# Substitutions in a minibinder against a Nudix hydrolase domain-containing protein

The starting design is a 78-residue minibinder that sets two helices and a pair of strands against a Nudix hydrolase domain-containing protein.

Target sequence: MASPGSQRKAFSVAIFARHQARVLLIHHHRLKTWLPVGGELEEGETPLQAAHRELREETGLSGKFVESQSSVHGTPNGFIGYEEHAAGSKGLHMNFCFLADVDTDVIKPNEEFSNIRWVSSSTEIEDAPLNVKQILSKIL

Starting binder: DDDDDDAAKVIAAIVFILFEELFEAYGQGKISKEDLENAMELLADILRKNAKPIYYRDPDGDEYHSFYLFDDDDFDDQ

Predicted structure:
Amino acid sequence: MASPGSQRKAFSVAIFARHQARVLLIHHHRLKTWLPVGGELEEGETPLQAAHRELREETGLSGKFVESQSSVHGTPNGFIGYEEHAAGSKGLHMNFCFLADVDTDVIKPNEEFSNIRWVSSSTEIEDAPLNVKQILSKIL
Amino acid sequence: DDDDDDAAKVIAAIVFILFEELFEAYGQGKISKEDLENAMELLADILRKNAKPIYYRDPDGDEYHSFYLFDDDDFDDQ
Repeated sequence: MASPGSQRKAFSVAIFARHQARVLLIHHHRLKTWLPVGGELEEGETPLQAAHRELREETGLSGKFVESQSSVHGTPNGFIGYEEHAAGSKGLHMNFCFLADVDTDVIKPNEEFSNIRWVSSSTEIEDAPLNVKQILSKIL
Repeated sequence: DDDDDDAAKVIAAIVFILFEELFEAYGQGKISKEDLENAMELLADILRKNAKPIYYRDPDGDEYHSFYLFDDDDFDDQ
């Protein structure tokens, strides 16, 4: 039987923007943690389309989403990971993780961000989620 | 041992391809939202059964399962 909290699934993307062996992290004032660029999918978008849009909207950057090193032909450019958690009554939250190389580190952070930082190593930050640190250790 | 890791990565890559394709089909009106959501749930179940997730709990206590196209054994050494 479907639970009373059965609702639409939540879908989001995260984009690790990389420039010269450094990755952009954003510290949200409300979230109080370091996260990559990201946000929810809009209706009709694929994860890759949403990743391009969120990167542009939050930083002004257009990135080259990196071709996968996977042996499987057809893997979406830049798609490096997937994360899920059960969000209680909201159902399953599915987050699609991408890597994009950018040709500049000059961005205009918006008012939602308390700070930005370009990090060269996963050990430079303590207050980021484990999955963020794990991805950083692989792409840097 | 290495064969098992390779199979898990192939399965994950195929699932990632299907994630993108299903959203594309939904955006083109070829499948309903209900069909999309059911297919996404099935693919997530396939990942959980056939790939090696990494588990973590955030400070609020929510539990996460992460799947990567990287070698998961490197993370266990950290």

On the binder's first helix, F16 and F19 lie against target F79 and Y82, F23 sits among F11, L41, T46, P47 and F96, and E20 hydrogen-bonds to T46 and the L48 backbone. The second helix brings M40 to target F11, M94 and F96. The second strand and following loop pair with the target's backbone at I80, Y82 and E84.

All structures and binding effects here are computed, not measured. Each round is compared with the incumbent, the best design so far, and substitutions always refer to the binder.

## Round 1: R48K/L69W

The predicted affinity of R48K/L69W is similar to the incumbent's. On the second helix, lysine preserves arginine's salt bridge to target E84. Loop position 69 bonds to target I80 through its backbone, which tryptophan does equally well.

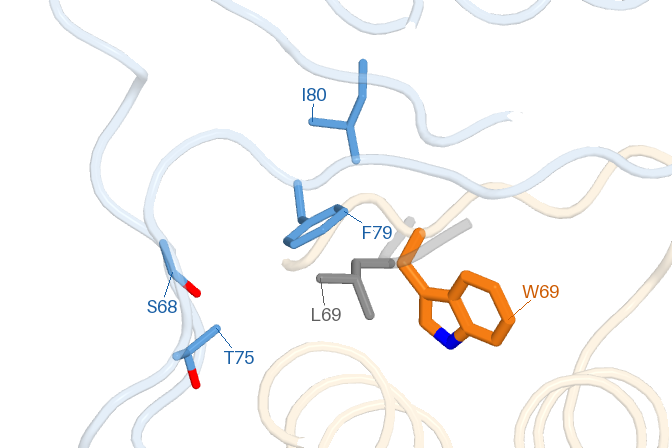
L69W near target F79 and I80, with the old side chain gray, the new one orange and target residues blue. Each close-up shows one of several predicted models, with close polar atoms joined by dashes; the discussion ignores those that don't recur across predictions.

## Round 2: A13L/Y68R

For A13L/Y68R, predicted binding goes down sharply. The first-helix leucine loses alanine's contact with target V72, and the binder settles differently. On the second strand, arginine gives up tyrosine's contact with target I135 and puts a positive charge beside K138. Crowding and repulsion could both contribute.

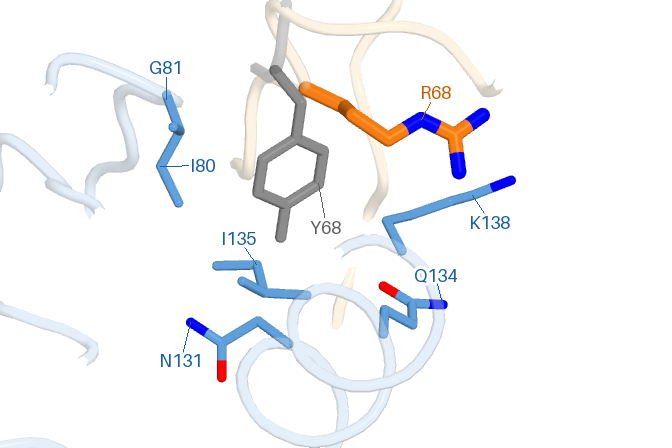
Y68R beside target I135 and K138.

## Round 3: R48K/Y68E

The complex bearing R48K/Y68E is likely no different in strength from the incumbent. K48 again pairs with target E84, while E68 retains the I135 contact and adds a salt bridge to K138. A negative charge seems more acceptable here than a positive one, though the new bridge brings no net gain.

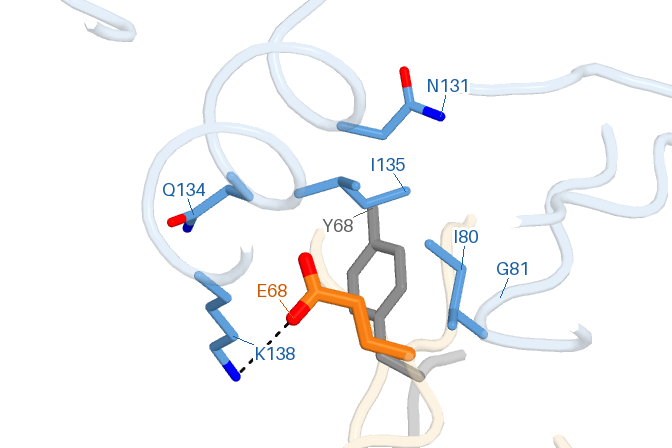
Y68E with target I135 and K138.

## Round 4: F16Y/A44Q

With F16Y/A44Q, binding is expected to decrease. Y16 still touches target F79 and Y82 but loses G81. On the second helix, A44 only grazes the target, whereas glutamine reaches M94 and hydrogen-bonds to Y82. Burying either new polar group may cost more than it returns.

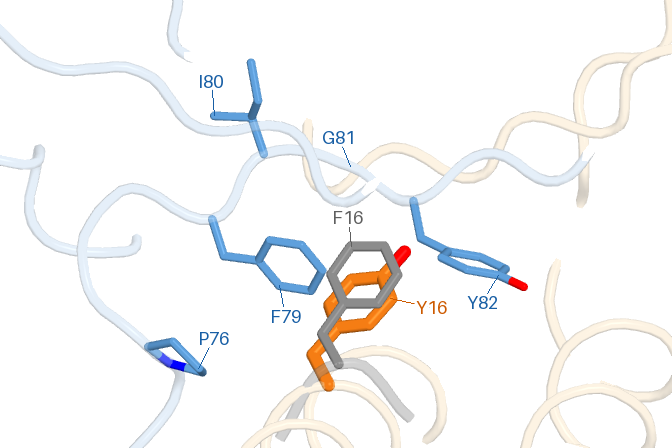
F16Y near target F79, G81 and Y82.

## Round 5: Y26F/A44L

With Y26F/A44L, the modelled complex seems more loosely bound. Removing the hydroxyl at first-helix position 26 removes a hydrogen bond to target E43. L44 reaches target Y82, but binder F19 and M40 both lose M94. Together with round 4, this suggests little spare room at 44.

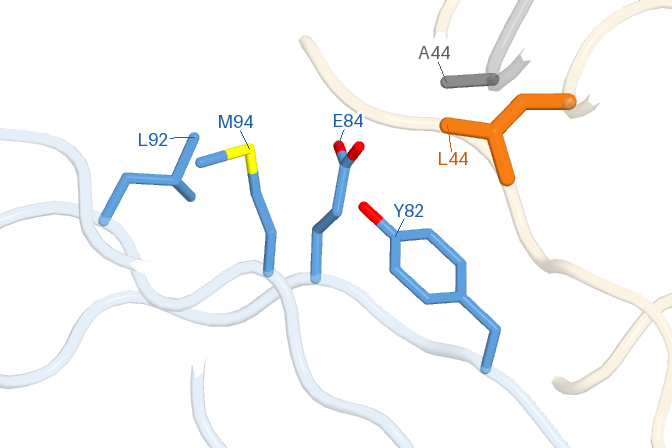
A44L among target Y82, E84, L92 and M94.

## Round 6: A13V/I17H

The next change is A13V/I17H, and the predicted outcome is a decline. Both positions face a target loop. V13 keeps V72 and adds T75, while H17 trades isoleucine's packing against G74 and T75 for a bond to the G74 backbone and contact with P76. Binder F19 and M40 again lose target M94, so the larger residues may disturb the helices' seating.

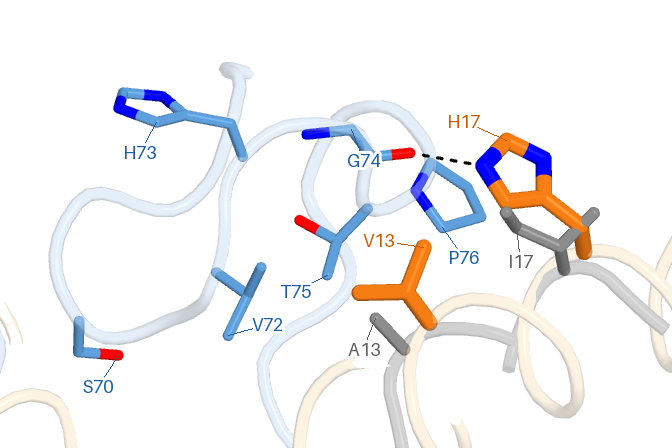
I17H and A13V along target V72, G74, T75 and P76.

## Round 7: F16A/E41D

F16A/E41D has higher predicted affinity and becomes the incumbent. A16 keeps target F79 while giving up G81 and Y82. On the second helix, the shorter D41 forms a salt bridge with target K9, which glutamate merely touched. The bridge, relief of crowding at 16, or both could explain the gain.

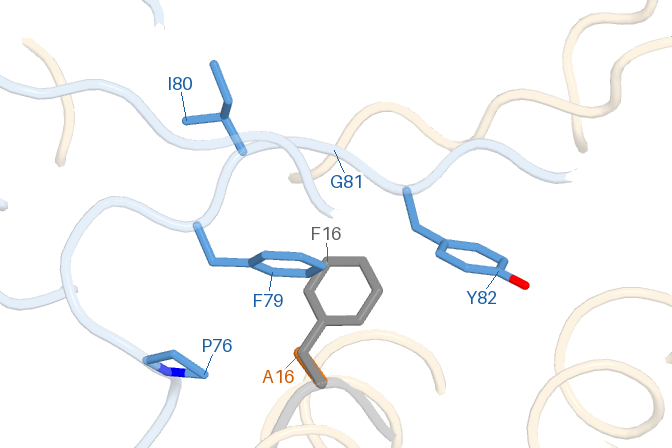
F16A with target F79, G81 and Y82.

## Round 8: E24Y/Y64F

For E24Y/Y64F, predicted binding stays put. Y24 on the first helix rests against target T46, which glutamate only brushes in the incumbent. Second-strand position 64 skims target E84 through A86 with either ring. Both sites look peripheral in this pose.

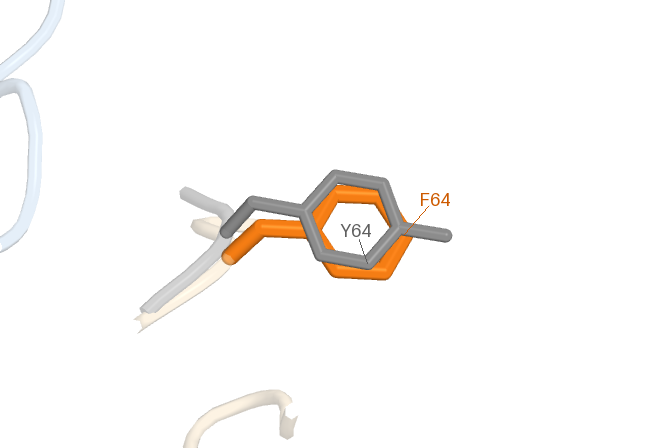
Y64F, with no target residue close enough to draw.

## Round 9: M40E/S66F

The M40E/S66F complex is likely far looser than the incumbent. E40 keeps target F11 but loses M94 and F96, and a carboxylate is a poor match for that oily surface. F66 contacts target E83 and N131 but lacks serine's backbone bond to E84. The binder also moves, and either substitution could be responsible.

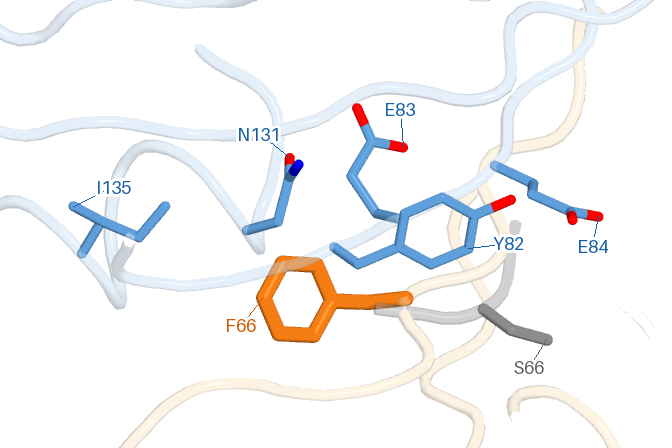
S66F near target E83, E84 and N131.

## Round 10: E20K/K33G

Once E20K/K33G is in place, binding is expected to decrease. Lysine cannot accept hydrogen bonds as glutamate does: the bonds to target T46 and the L48 backbone vanish, leaving only contact with P76. Glycine removes a faint contact with target E43 and may also destabilize the second helix.

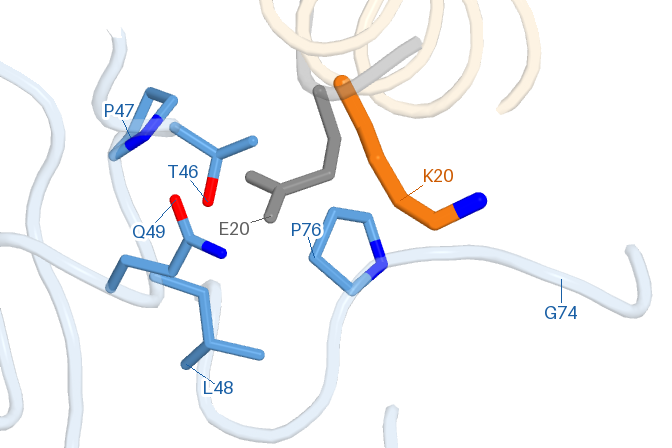
E20K with target T46, L48 and P76.

## Round 11: D72T/D74G

With D72T/D74G, the modelled complex seems just as tightly bound. The two loop aspartates had grazed target K138 and touched Q69, respectively, and neither replacement holds a contact. This stretch of the acidic tail appears to contribute little.

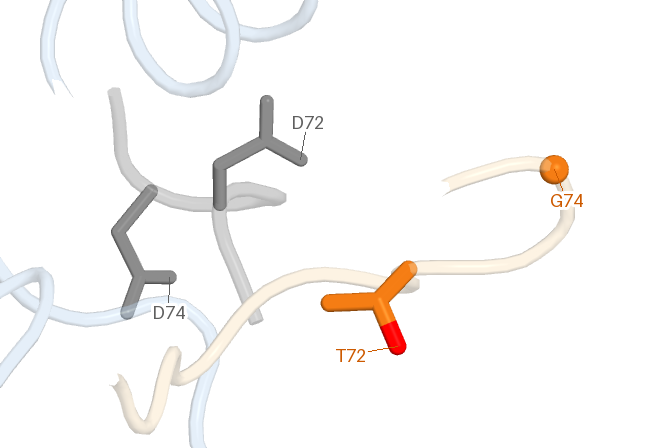
D72T and D74G, with the old binder laid onto the new pose and no target residue close enough to draw.

## Round 12: V10K/A12L

Introducing V10K/A12L gives a predicted improvement and a new incumbent. K10 maintains valine's contact with target V72, presumably through its hydrocarbon stem. L12 reaches target F79, where alanine had no lasting contact. The binder repositions, bringing A13 to target T75 and A16 to P76. Added hydrophobic coverage is a plausible cause, although neither substitution is tested alone.

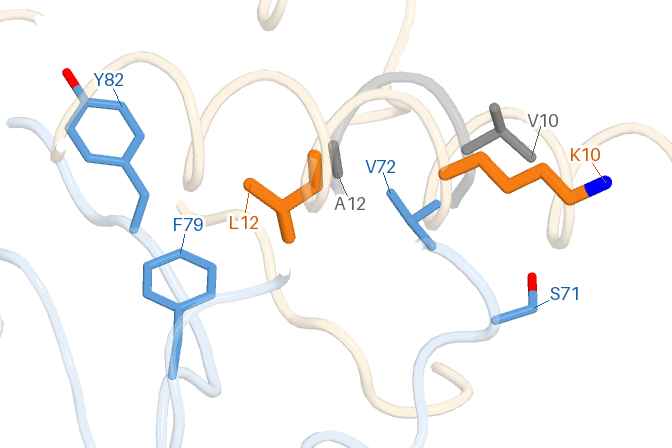
V10K and A12L near target V72 and F79.

## Round 13: E20N/F23Y

The predicted affinity of E20N/F23Y is much lower than the incumbent's. Asparagine, shorter and neutral, loses the hydrogen bonds to target T46 and L48. Y23 keeps all of phenylalanine's neighbors but carries a hydroxyl into a largely nonpolar pocket.

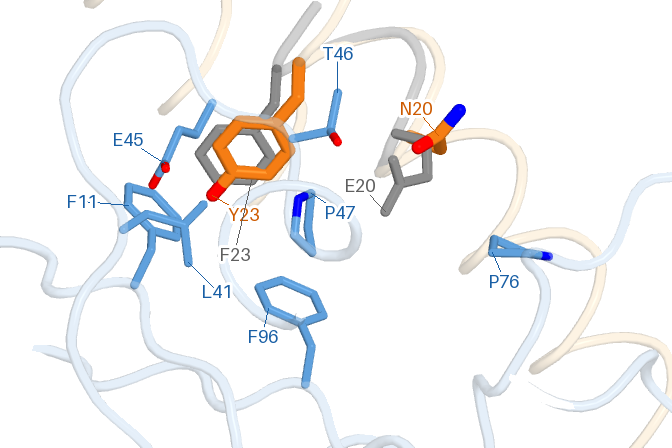
F23Y and E20N with target F11, L41, T46, P47 and F96.

## Round 14: F23Y/F67I

For F23Y/F67I, predicted binding drops steeply. Y23 again retains its contacts. On the second strand, I67 loses both the packing and the backbone bond that phenylalanine makes with target Y82, touching E83 and N131 instead. F23Y is suspect after two large declines, but each time its partner also removes hydrogen bonding.

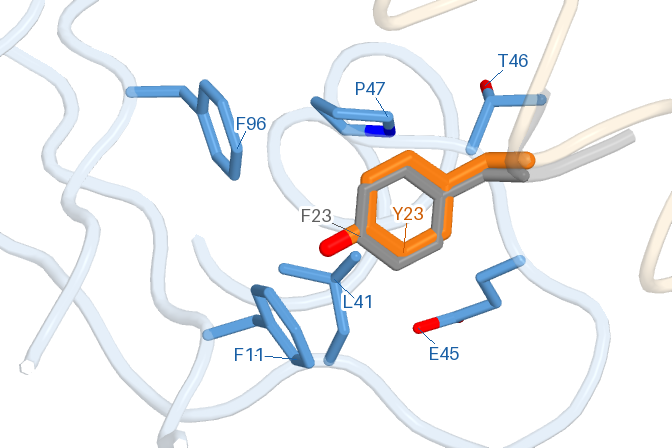
F23Y among target F11, L41, P47 and F96.

## Round 15: A16I/M40F

The A16I/M40F complex is likely looser than the incumbent. I16 adds target F96 to alanine's contacts with P76 and F79, while F40 touches the same residues as methionine. Strand residues H65 and Y68 lose hydrogen bonds to target E84 and E83, respectively. Extra bulk under the helices may unsettle the strand.

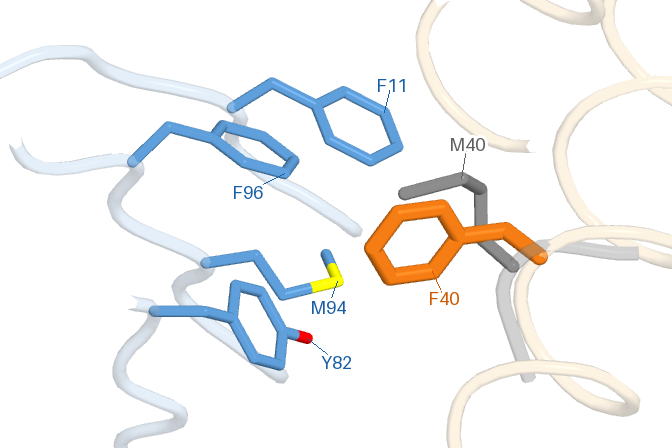
M40F against target F11, M94 and F96.

## Round 16: H65Y/F75L

With H65Y/F75L, binding is expected to increase, and the pair is kept. Y65 preserves the strand's backbone bond and packing with target E84 but loses histidine's additional hydrogen bond. In the tail, L75 gives up phenylalanine's contacts with target Q134 and K138. These losses do not explain the gain.

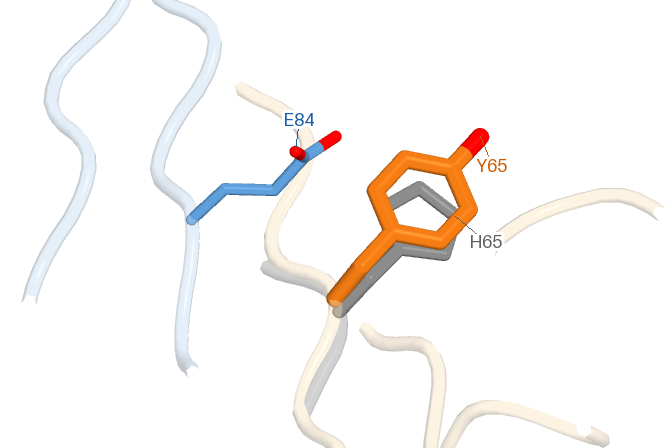
H65Y beside target E84.

## The final design

The best design combines V10K/A12L/F16A/E41D/H65Y/F75L and is predicted to bind far better than the starting one, with a confidently modelled interface.

Final binder: DDDDDDAAKKILAIVAILFEELFEAYGQGKISKEDLENAMDLLADILRKNAKPIYYRDPDGDEYYSFYLFDDDDLDDQ

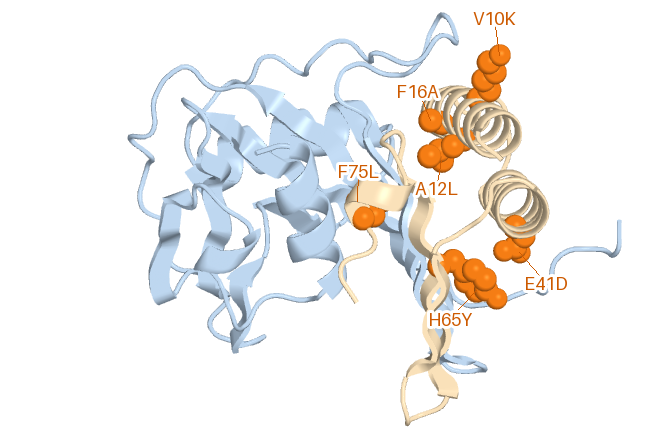
The final complex, with the target pale blue, the binder pale orange and side chains that differ from the start as orange spheres.

## What this target wants

Since substitutions come in pairs, single-position preferences remain inferences. The predictions favor a closely fitted hydrophobic core: binder F23 in the pocket of target F11, L41, P47 and F96, flexible M40 over M94 and F96, and L12 against F79. They favor alanine at binder positions 13, 16 and 44, and I17 along the target loop.

Around that core, the favored designs have hydrogen-bond acceptor E20 at target T46 and L48, Y26 at E43, D41 at K9, and a positive residue at 48 facing E84. Binder Y65, F67 and L69 maintain backbone pairing with target E84, Y82 and I80, while positions 24, 64, 72 and 74 appear tolerant.

The predictions argue against extra bulk or polarity in the core, a positive charge at binder position 68 beside target K138, and changes that break the strand pairing or E20's hydrogen bonds.